Nanobody against methylated-DNA--[protein]-cysteine S-methyltransferase: what each swap does at the interface

Target, methylated-DNA--[protein]-cysteine S-methyltransferase (possibly one domain of it): MDSNKSFNQQCYDLLREIPKGKVVTYADIAHQLGGKAYQAVGNAMAKNPDVIVVPCHRVVNSNGLIGKYALGTDKKIALLLEEGIEINTDTENAKIINLDKQRHIF
Starting binder, a nanobody: QVQLVESGGGLVQAGGSLRLSCAASGFTDRIGFMAWYRQAPGKEREWVAAIFLSDGDTKYADSVKGRFTISRDNAKNTVYLQMNSLKPEDTAVYYCYVYARRGYWGQGTQVTVSA

This is the structural model for those sequences.
């Protein structure tokens, strides 16, 4: 961990490692940064200054639920579907299908 | 009651064009986006194009960029897929997909592109 970077910047640097067609969880990011600051990771995602370049849409909940997104949940779902992520959208609680198979490992 | 009615499929020679339509009706929730998917024999269903109703933004799969155009008629909740310069690789069943708090699929329309 680079001690000269803010927590938020460290989150965004990790996001840039996530390839198209893969997701991670908020817990994965928190763990990679050496902690359990799940809420702080969520706050960093909400404050993402460049949602197109920094792919916060690729971060989902540990239970596979899609979660919030700066440009709206429908946009997040569309972006993930575009990338080939399998999502169950049969209900209002869109959920990643087989999360572990679509998960990026840092 | 939600209904998605696709039309415009058919048989066309390579280099030709087709225009698919999907008429969406019965939605009580605001539609977030409308999309087209396709599934070729023996392959997985793949995303083709989408249009966002909030701002009209469009997105395309790399394999169809410059050849396909997605558009909508705001008055009718109808989405179109104009497919130009068709190739045999575009042969597939094309499905309309609408997201409005949850996803809805059409029954599909066949597009066959002969050499």
């Amino acid at each position: 961990m680079d001690s000269n970077k803010s927590f938020n910047q460290q989150c965004y640097d990790l996001l840039r490692e996530i390839p198209k067609g893969k997701v991670v969880t908020y817990a994965d990011i928190a763990h990679q940064l050496g902690g359990k600051a799940y809420q702080a990771v969520g706050n960093a995602m909400a404050k993402n200054p460049d949602v197109i370049v920094v792919p916060c849409h690729r971060v989902v909940n540990s239970n596979g639920l899609i979660g919030k997104y700066a440009l709206g949940t429908d946009k997040k779902i569309a972006l993930l579907l575009e990338e080939g992520i399998e999502i169950n959208t049969d209900t209002e609680n869109a959920k990643i299908i087989n999360l572990d198979k679509q998960r990026h490992i840092f | 009651q939600v209904q998605l009615v696709e039309s415009g499929g058919g048989l066309v020679q390579a280099g030709g064009s087709l225009r698919l339509s999907c008429a969406a009706s019965g939605f009580t929730d605001r539609i977030g986006f409308m999309a087209w998917y396709r599934q070729a024999p023996g392959k997985e269903r793949e995303w083709v194009a989408a249009i966002f109703l909030s701002d009209g933004d469009t997105k395309y799969a790399d394999s169809v960029k410059g050849r396909f155009t997605i558009s909508r008629d705001n008055a009718k909740n109808t989405v179109y897929l104009q497919m130009n310069s068709l190739k045999p690789e575009d042969t597939a069943v094309y499905y309309c997909y609408v997201y409005a708090r949850r996803g809805y699929w059409g029954q599909g329309t066949q597009v066959t592109v002969s050499a």

Enzymes of this name repair DNA by taking alkyl groups off damaged bases. Everything said here about structure and binding is computed; none of it is a laboratory measurement. Numbering runs sequentially along each chain as shown, so the binder's numbers are not a standard antibody scheme.

The site on the target has two parts. One is a helical stretch, Asp74 to Glu82, which offers a greasy patch (Ile77, Ala78, Leu81) with charged residues around it (Asp74, Lys75, Glu82). The other is a loop, Thr89 to Ala94, which is polar and carries acidic Asp90 and Glu92.

In the starting model, the binder's Phe33 (CDR1) and Phe52 (CDR2) lie against the helix, and framework Trp47 rests on Glu82. Asp57 (CDR2) forms a salt bridge with Lys75. CDR3 covers both parts: Tyr97 and Tyr99 reach the helix and Thr89, Arg101 and Arg102 pair with Glu92, and the backbone of Gly103 hydrogen-bonds with that of Thr89. Framework Glu44 sits near the target's Glu86, a pairing of like charges.

Trial 1 is R102N, in CDR3. Arg102 packs against the target's Asp90 and Thr91 and forms a salt bridge with Glu92. R102N in the binder, when compared with the incumbent, is predicted to produce much looser binding. The model settles on no trustworthy placement for Asn102, so its contacts can't be read. A likely reason is that asparagine is short and uncharged, and cannot replace arginine's salt bridge in this acidic loop. Arg102 stays.

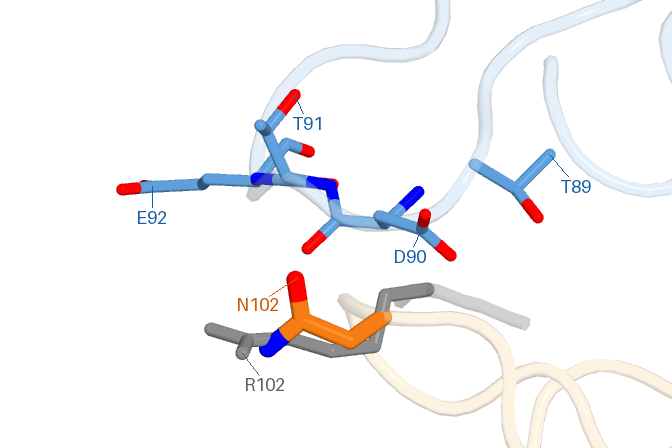
Close-up of R102N, with the old side chain gray, the new one orange and target residues Thr89, Asp90, Thr91 and Glu92 blue. Throughout, dashed lines are the polar contacts of just the one model drawn; the text goes by what most predictions agree on, which may be fewer bonds.

Trial 2 is Y97R, also in CDR3. Tyr97 packs on the target's Leu81 and hydrogen-bonds to Thr89. Model output for Y97R: severely impaired binding to the target. The pose is again too uncertain to show what Arg97 touches. Arginine probably suits this spot badly because it swaps an aromatic ring for a charge beside greasy Leu81. Tyr97 stays.

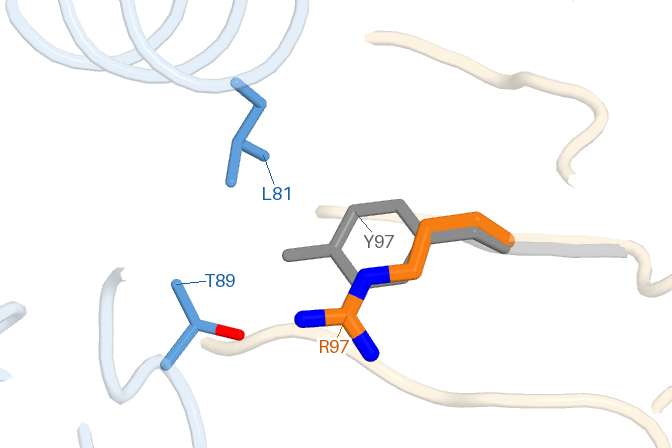
Close-up of Y97R, the variant laid onto the earlier design's pose, with target residues Leu81 and Thr89.

Trial 3 is Y97K, at the same position and against the same two contacts, Leu81 and Thr89. With Y97K, predicted binding weakens greatly. No reliable position emerges for Lys97. The inference is the same as for arginine: a charged, non-aromatic chain is a poor stand-in for tyrosine next to leucine. The incumbent is unchanged.

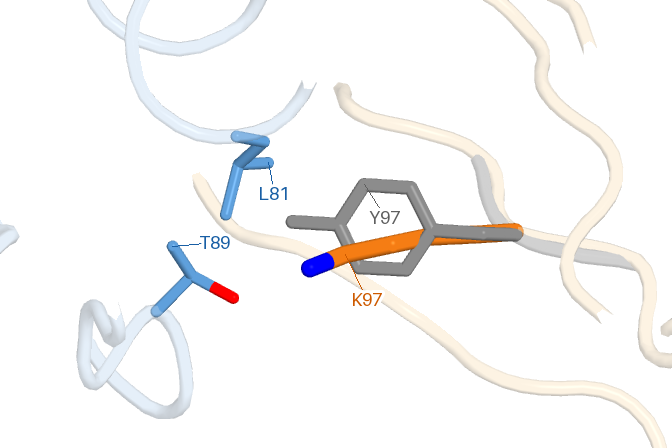
Close-up of Y97K, the variant laid onto the earlier design's pose, with target residues Leu81 and Thr89.

Trial 4 is F52Y, in CDR2. Phe52 lies on the target's Lys75 and Ala78. F52Y in the binder, when compared with the incumbent, is predicted to produce tighter binding. Tyr52 rests on the same two residues. The swap keeps the ring and adds a hydroxyl, but the contacts do not show what the hydroxyl contributes. F52Y is carried forward, and the incumbent now has Tyr52.

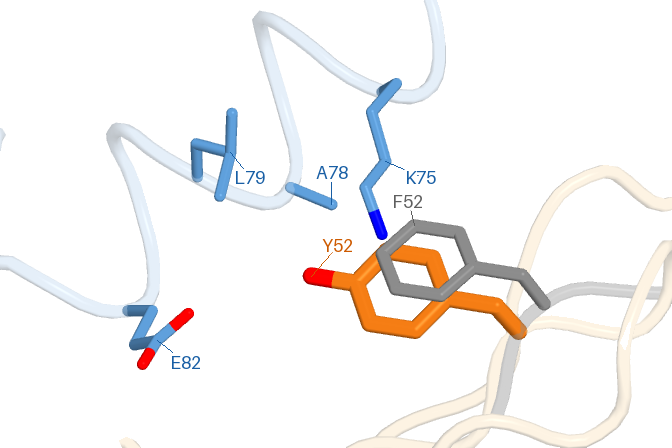
Close-up of F52Y, with target residues Lys75, Ala78, Leu79 and Glu82.

Trial 5 is F33M + G103P. Phe33 packs on Ile77, Ala78 and Leu81 of the target's helix, while Gly103 shares a backbone-to-backbone hydrogen bond with Thr89. Model output for F33M + G103P: severely impaired binding to the target. Neither new residue has a dependable placement. Proline has no backbone NH to offer, which may disturb the contact with Thr89, but the pair cannot be separated and Met33 may share the blame. Both swaps are dropped.

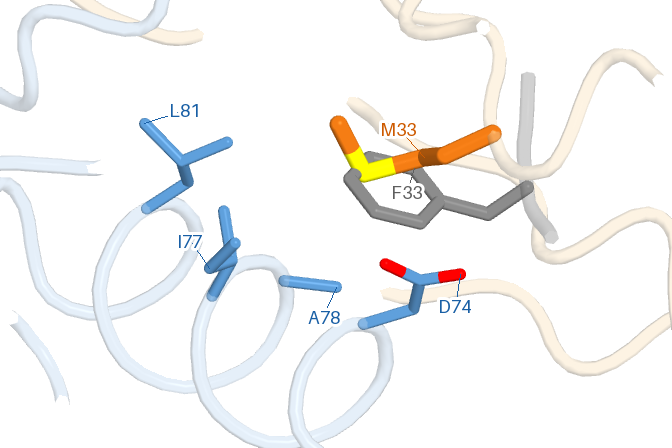
Close-up of F33M, with target residues Asp74, Ile77, Ala78 and Leu81.

Trial 6 is Y97R + R102L. Tyr97 still holds Leu81 and Thr89. In the incumbent, the side chain of Arg102 hydrogen-bonds to the backbone of Asp90 and packs on Asp90 and Thr91. With Y97R + R102L, predicted binding weakens greatly. The model gives no firm pose for either residue. Leucine can neither hydrogen-bond through its side chain nor carry a charge, so it probably fits the acidic loop poorly, though Y97R already scores badly alone in trial 2. Neither swap is kept.

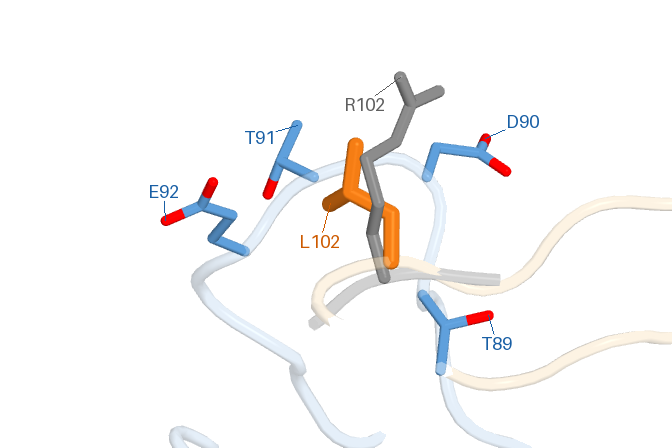
Close-up of R102L, the variant laid onto the earlier design's pose, with target residues Thr89, Asp90, Thr91 and Glu92.

Trial 7 is F33T + Y52E. Phe33 covers Ile77, Ala78 and Leu81, and Tyr52 covers Lys75 and Ala78. F33T + Y52E in the binder, when compared with the incumbent, is predicted to produce much looser binding. The whole pose shifts. Thr33 hydrogen-bonds to the backbone of Ala78 and touches Ala78, Leu81 and Glu82. Glu52 gains a salt bridge with Lys75 but comes close to Glu82, which has the same charge. Arg101 loses its contacts with Glu92, and Glu44 is no longer near Glu86. Losing two aromatic side chains from a greasy patch is a plausible cause, shared between the swaps. The incumbent stands.

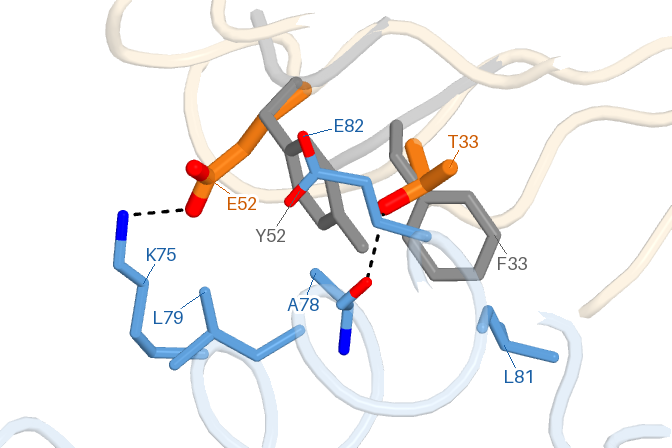
Close-up of F33T + Y52E, the old binder laid onto the new pose, with target residues Lys75, Ala78, Leu79, Leu81 and Glu82.

Trial 8 is R30S + G103S. Arg30, in CDR1, has no steady contact with the target; Gly103 has its backbone hydrogen bond with Thr89. Model output for R30S + G103S: severely impaired binding to the target. Neither serine is placed with confidence. Since Arg30 touches nothing steadily, position 103 is the likelier source, but this pair alone does not prove it. Both original residues remain.

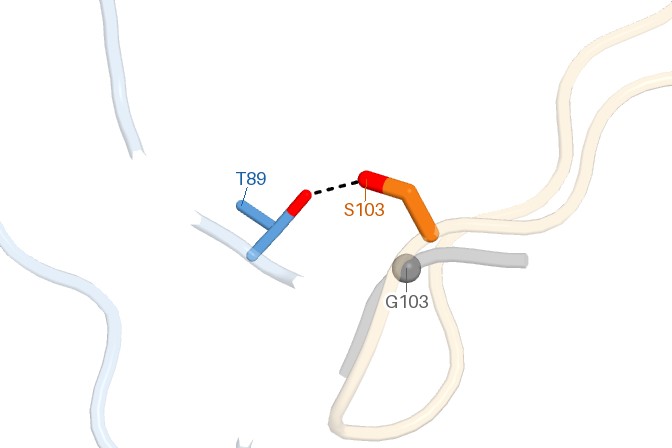
Close-up of G103S, with target residue Thr89.

Trial 9 is Y52F + Y99Q. Tyr52 lies on Lys75 and Ala78, and Tyr99, in CDR3, packs on Asp74, Ile77 and Thr89. With Y52F + Y99Q, predicted binding weakens greatly. The new contacts cannot be read with any confidence. Glutamine lacks the ring that tyrosine lays on Ile77, which may matter, but Y52F also undoes the swap carried forward in trial 4. The incumbent keeps both tyrosines.

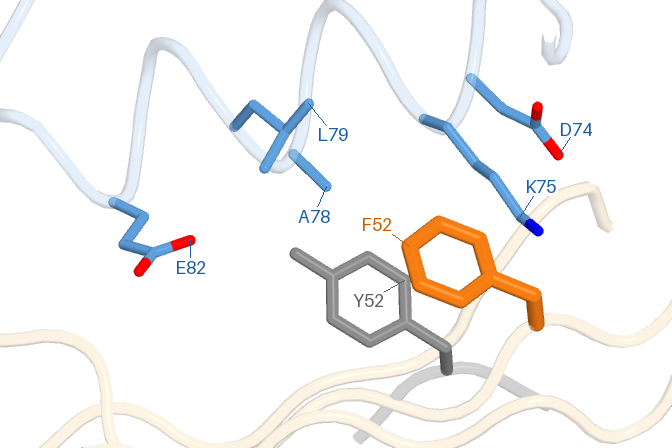
Close-up of Y52F, with target residues Asp74, Lys75, Ala78, Leu79 and Glu82.

Trial 10 is Y97W. Tyr97 has the packing on Leu81 and the hydrogen bond to Thr89 described above. Y97W in the binder, when compared with the incumbent, is predicted to produce looser binding. Trp97 packs on both Leu81 and Thr89, but the hydrogen bond is gone. That loss is a reasonable explanation, since the aromatic packing survives. Tyr97 stays.

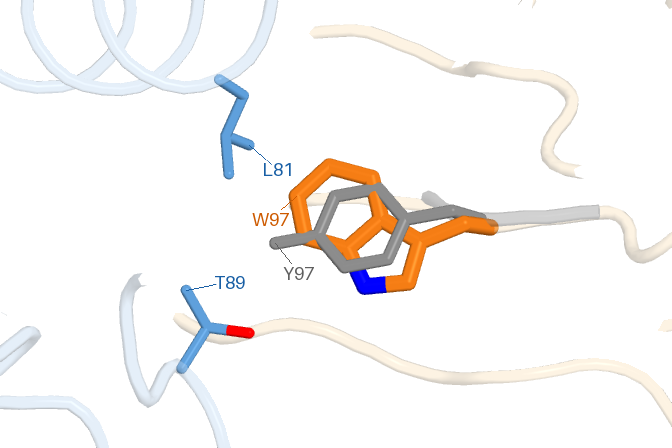
Close-up of Y97W, with target residues Leu81 and Thr89.

Trial 11 is G32P + Y52Q. Gly32, in CDR1, makes only marginal contact with Asp74, while Tyr52 lies on Lys75 and Ala78. Model output for G32P + Y52Q: impaired binding to the target. Pro32 has no steady contact. Gln52 hydrogen-bonds to Glu82 and to the backbone of Ala78, and packs on both. Elsewhere, Phe33 trades Ile77 for Glu82, Trp47 gains Gly84, Arg102 loses its packing on Asp90, and Asp57 comes near like-charged Glu82. The extra hydrogen bonds seem not to make up for the lost ring and the changes around it, though the two swaps cannot be told apart. Neither is kept.

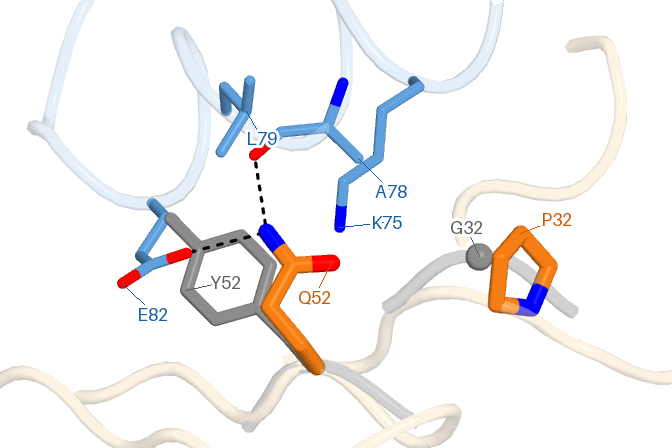
Close-up of G32P + Y52Q, the old binder laid onto the new pose, with target residues Lys75, Ala78, Leu79 and Glu82.

Trial 12 is Y99L. Tyr99 packs on Asp74, Ile77 and Thr89. With Y99L, predicted binding weakens greatly. Leu99 has no placement worth interpreting. Leucine is greasy enough for Ile77, so the likely loss is tyrosine's larger, aromatic and partly polar side chain, which also meets Asp74 and Thr89. Tyr99 stays.

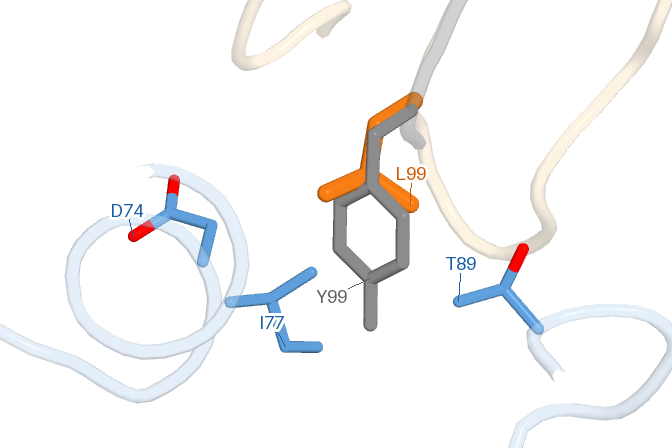
Close-up of Y99L, the variant laid onto the earlier design's pose, with target residues Asp74, Ile77 and Thr89.

Trial 13 is D29F + Y52F. Asp29, in CDR1, has no steady contact, and Tyr52 has its usual place on Lys75 and Ala78. D29F + Y52F in the binder, when compared with the incumbent, is predicted to produce looser binding. Phe29 also finds no steady contact, Phe52 packs just as tyrosine did, and the backbone of Gly32 gains a hydrogen bond to Asp74. The contacts do not explain the drop. It agrees with trial 4, where the hydroxyl at position 52 helps, but D29F may contribute. The incumbent is unchanged.

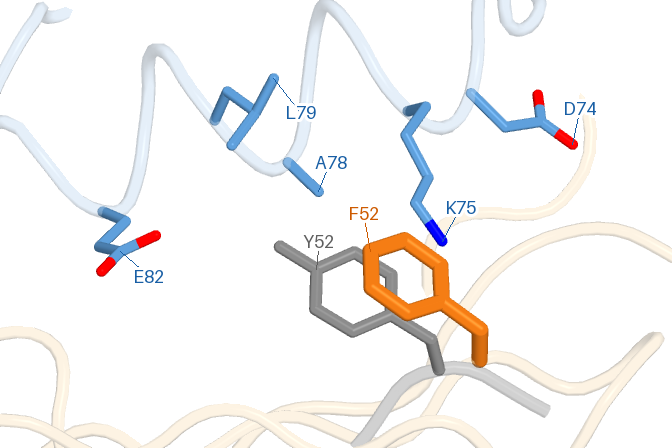
Close-up of Y52F, with target residues Asp74, Lys75, Ala78, Leu79 and Glu82.

Trial 14 is R102Q + G103R. Arg102 holds Asp90 and Thr91, and Gly103 pairs with the backbone of Thr89. Model output for R102Q + G103R: severely impaired binding to the target. No credible pose comes out for either residue. Glutamine gives up arginine's charge, and Arg103 puts a bulky chain where there was none; either could be responsible. Both swaps are dropped.

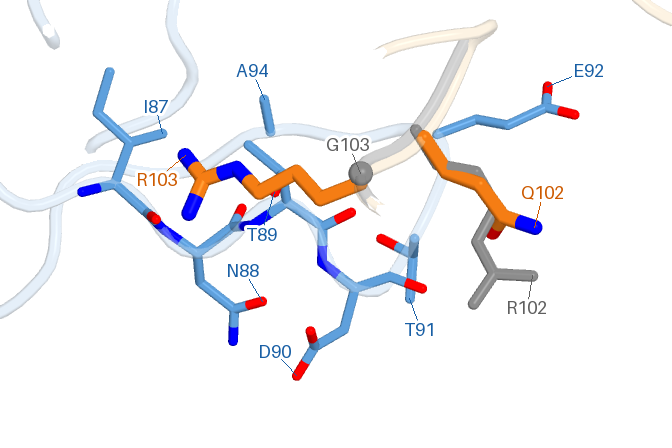
Close-up of R102Q + G103R, the variant laid onto the earlier design's pose, with target residues Ile87, Asn88, Thr89, Asp90, Thr91, Glu92 and Ala94.

Trial 15 is D57K + G103R. In the incumbent, Asp57 only grazes Lys75, and Gly103 keeps its backbone bond with Thr89. With D57K + G103R, predicted binding weakens greatly. The placement of both residues is unclear. Lys57 would bring a positive charge near Lys75, and Arg103 again adds bulk, so the cause stays shared. The incumbent stands.

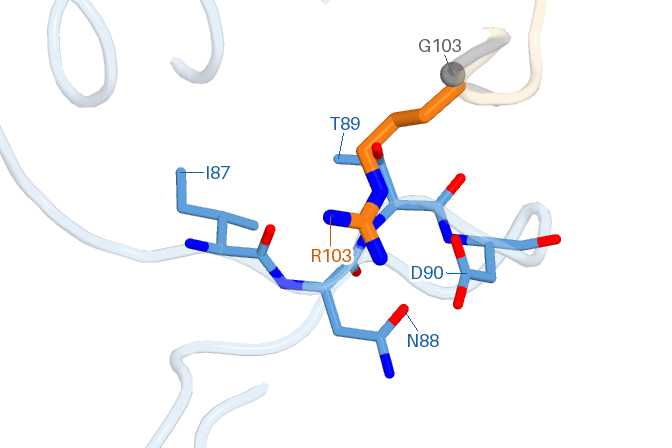
Close-up of G103R, the variant laid onto the earlier design's pose, with target residues Ile87, Asn88, Thr89 and Asp90.

Trial 16 is R101N, in CDR3. Arg101 packs on Glu92 and forms a salt bridge with it. R101N in the binder, when compared with the incumbent, is predicted to produce roughly equivalent binding. Asn101 still packs on Glu92 but has no charge to pair with it, and Asp29 now sits near Glu92, like charge to like. The salt bridge from position 101 seems to add little in the model. With no gain, the swap is not carried forward.

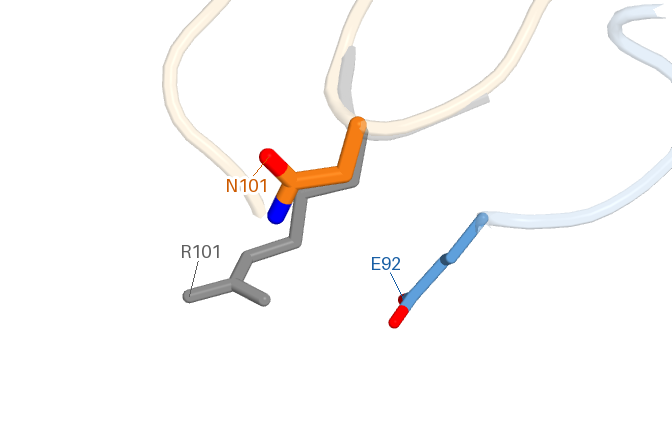
Close-up of R101N, with target residue Glu92.

Trial 17 is G103S by itself. Gly103 has only the backbone hydrogen bond with Thr89. Model output for G103S: severely impaired binding to the target. Ser103 keeps that bond and adds another to Thr89. Tyr52 gains a hydrogen bond to Glu82, and Lys59 a salt bridge with it. Against this, Tyr97 loses its hydrogen bond to Thr89 and Phe33 its packing on Leu81, while Glu44 is no longer close to Glu86. The losses may outweigh the gains, but the contacts do not account for so large a drop. Gly103 stays.

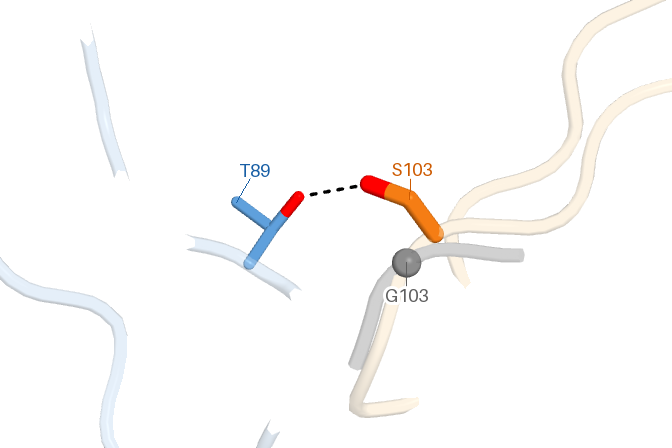
Close-up of G103S, with target residue Thr89.

Trial 18 is D57E + K59N, both in CDR2. Asp57 grazes Lys75, and Lys59 packs on Glu82. With D57E + K59N, predicted binding improves. Glu57 has no steady contact, while Asn59 hydrogen-bonds to Glu82. Tyr52 now also packs on and hydrogen-bonds to Glu82, and Phe33 exchanges Leu81 for Asp74. The new polar contacts with Glu82 are a plausible source of the gain, though the swaps come as a pair. Both are carried forward.

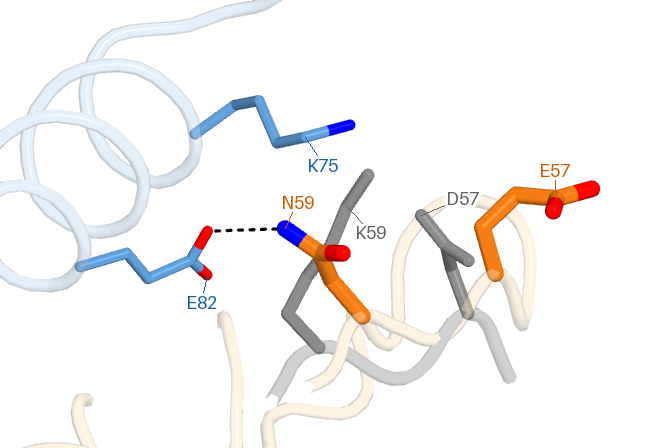
Close-up of D57E + K59N, with target residues Lys75 and Glu82.

The best design overall is this last incumbent, which carries F52Y, D57E and K59N. Its predicted binding is far stronger than the starting design's, and the model is confident of its interface.

Final binder: QVQLVESGGGLVQAGGSLRLSCAASGFTDRIGFMAWYRQAPGKEREWVAAIYLSDGETNYADSVKGRFTISRDNAKNTVYLQMNSLKPEDTAVYYCYVYARRGYWGQGTQVTVSA

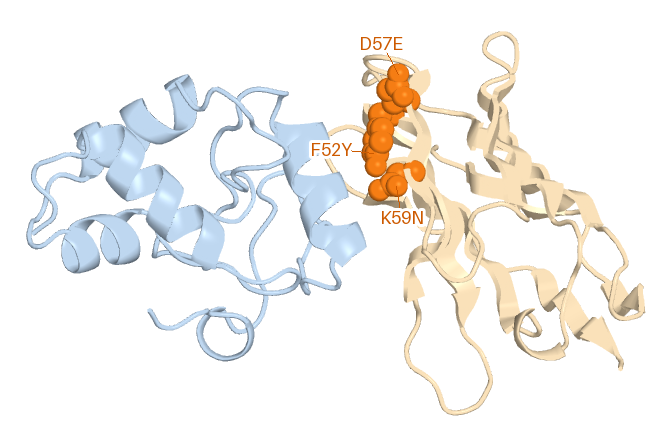
The whole final complex, with the target pale blue, the binder pale orange and the side chains that differ from the start shown as orange spheres.

For this target, the predictions favor a binder that lays aromatic side chains on the helix and uses CDR3 to hold the polar loop. Position 97 wants tyrosine, which both packs on Leu81 and hydrogen-bonds to Thr89: tryptophan keeps only the packing and is worse, and lysine and arginine are far worse. Position 99 also favors tyrosine; leucine alone is far worse, and glutamine fails in a pair. At position 52, tyrosine beats phenylalanine in a direct comparison, while glutamate and glutamine do worse only in pairs. Phe33 looks worth keeping, but both of its replacements arrive with other swaps.

In the loop, position 102 wants arginine: asparagine alone is far worse, and leucine and glutamine do no better in pairs. Position 103 favors glycine. Serine alone is far worse even with the backbone bond intact, and proline and arginine fail in company. Position 101 is more forgiving, since asparagine does about as well as arginine. Near Glu82, a neutral hydrogen-bonding residue such as Asn59 looks useful, though its effect is not separated from that of Glu57. The things to avoid are charge in place of the CDR3 tyrosine at 97, loss of the arginine at 102, and any side chain at 103.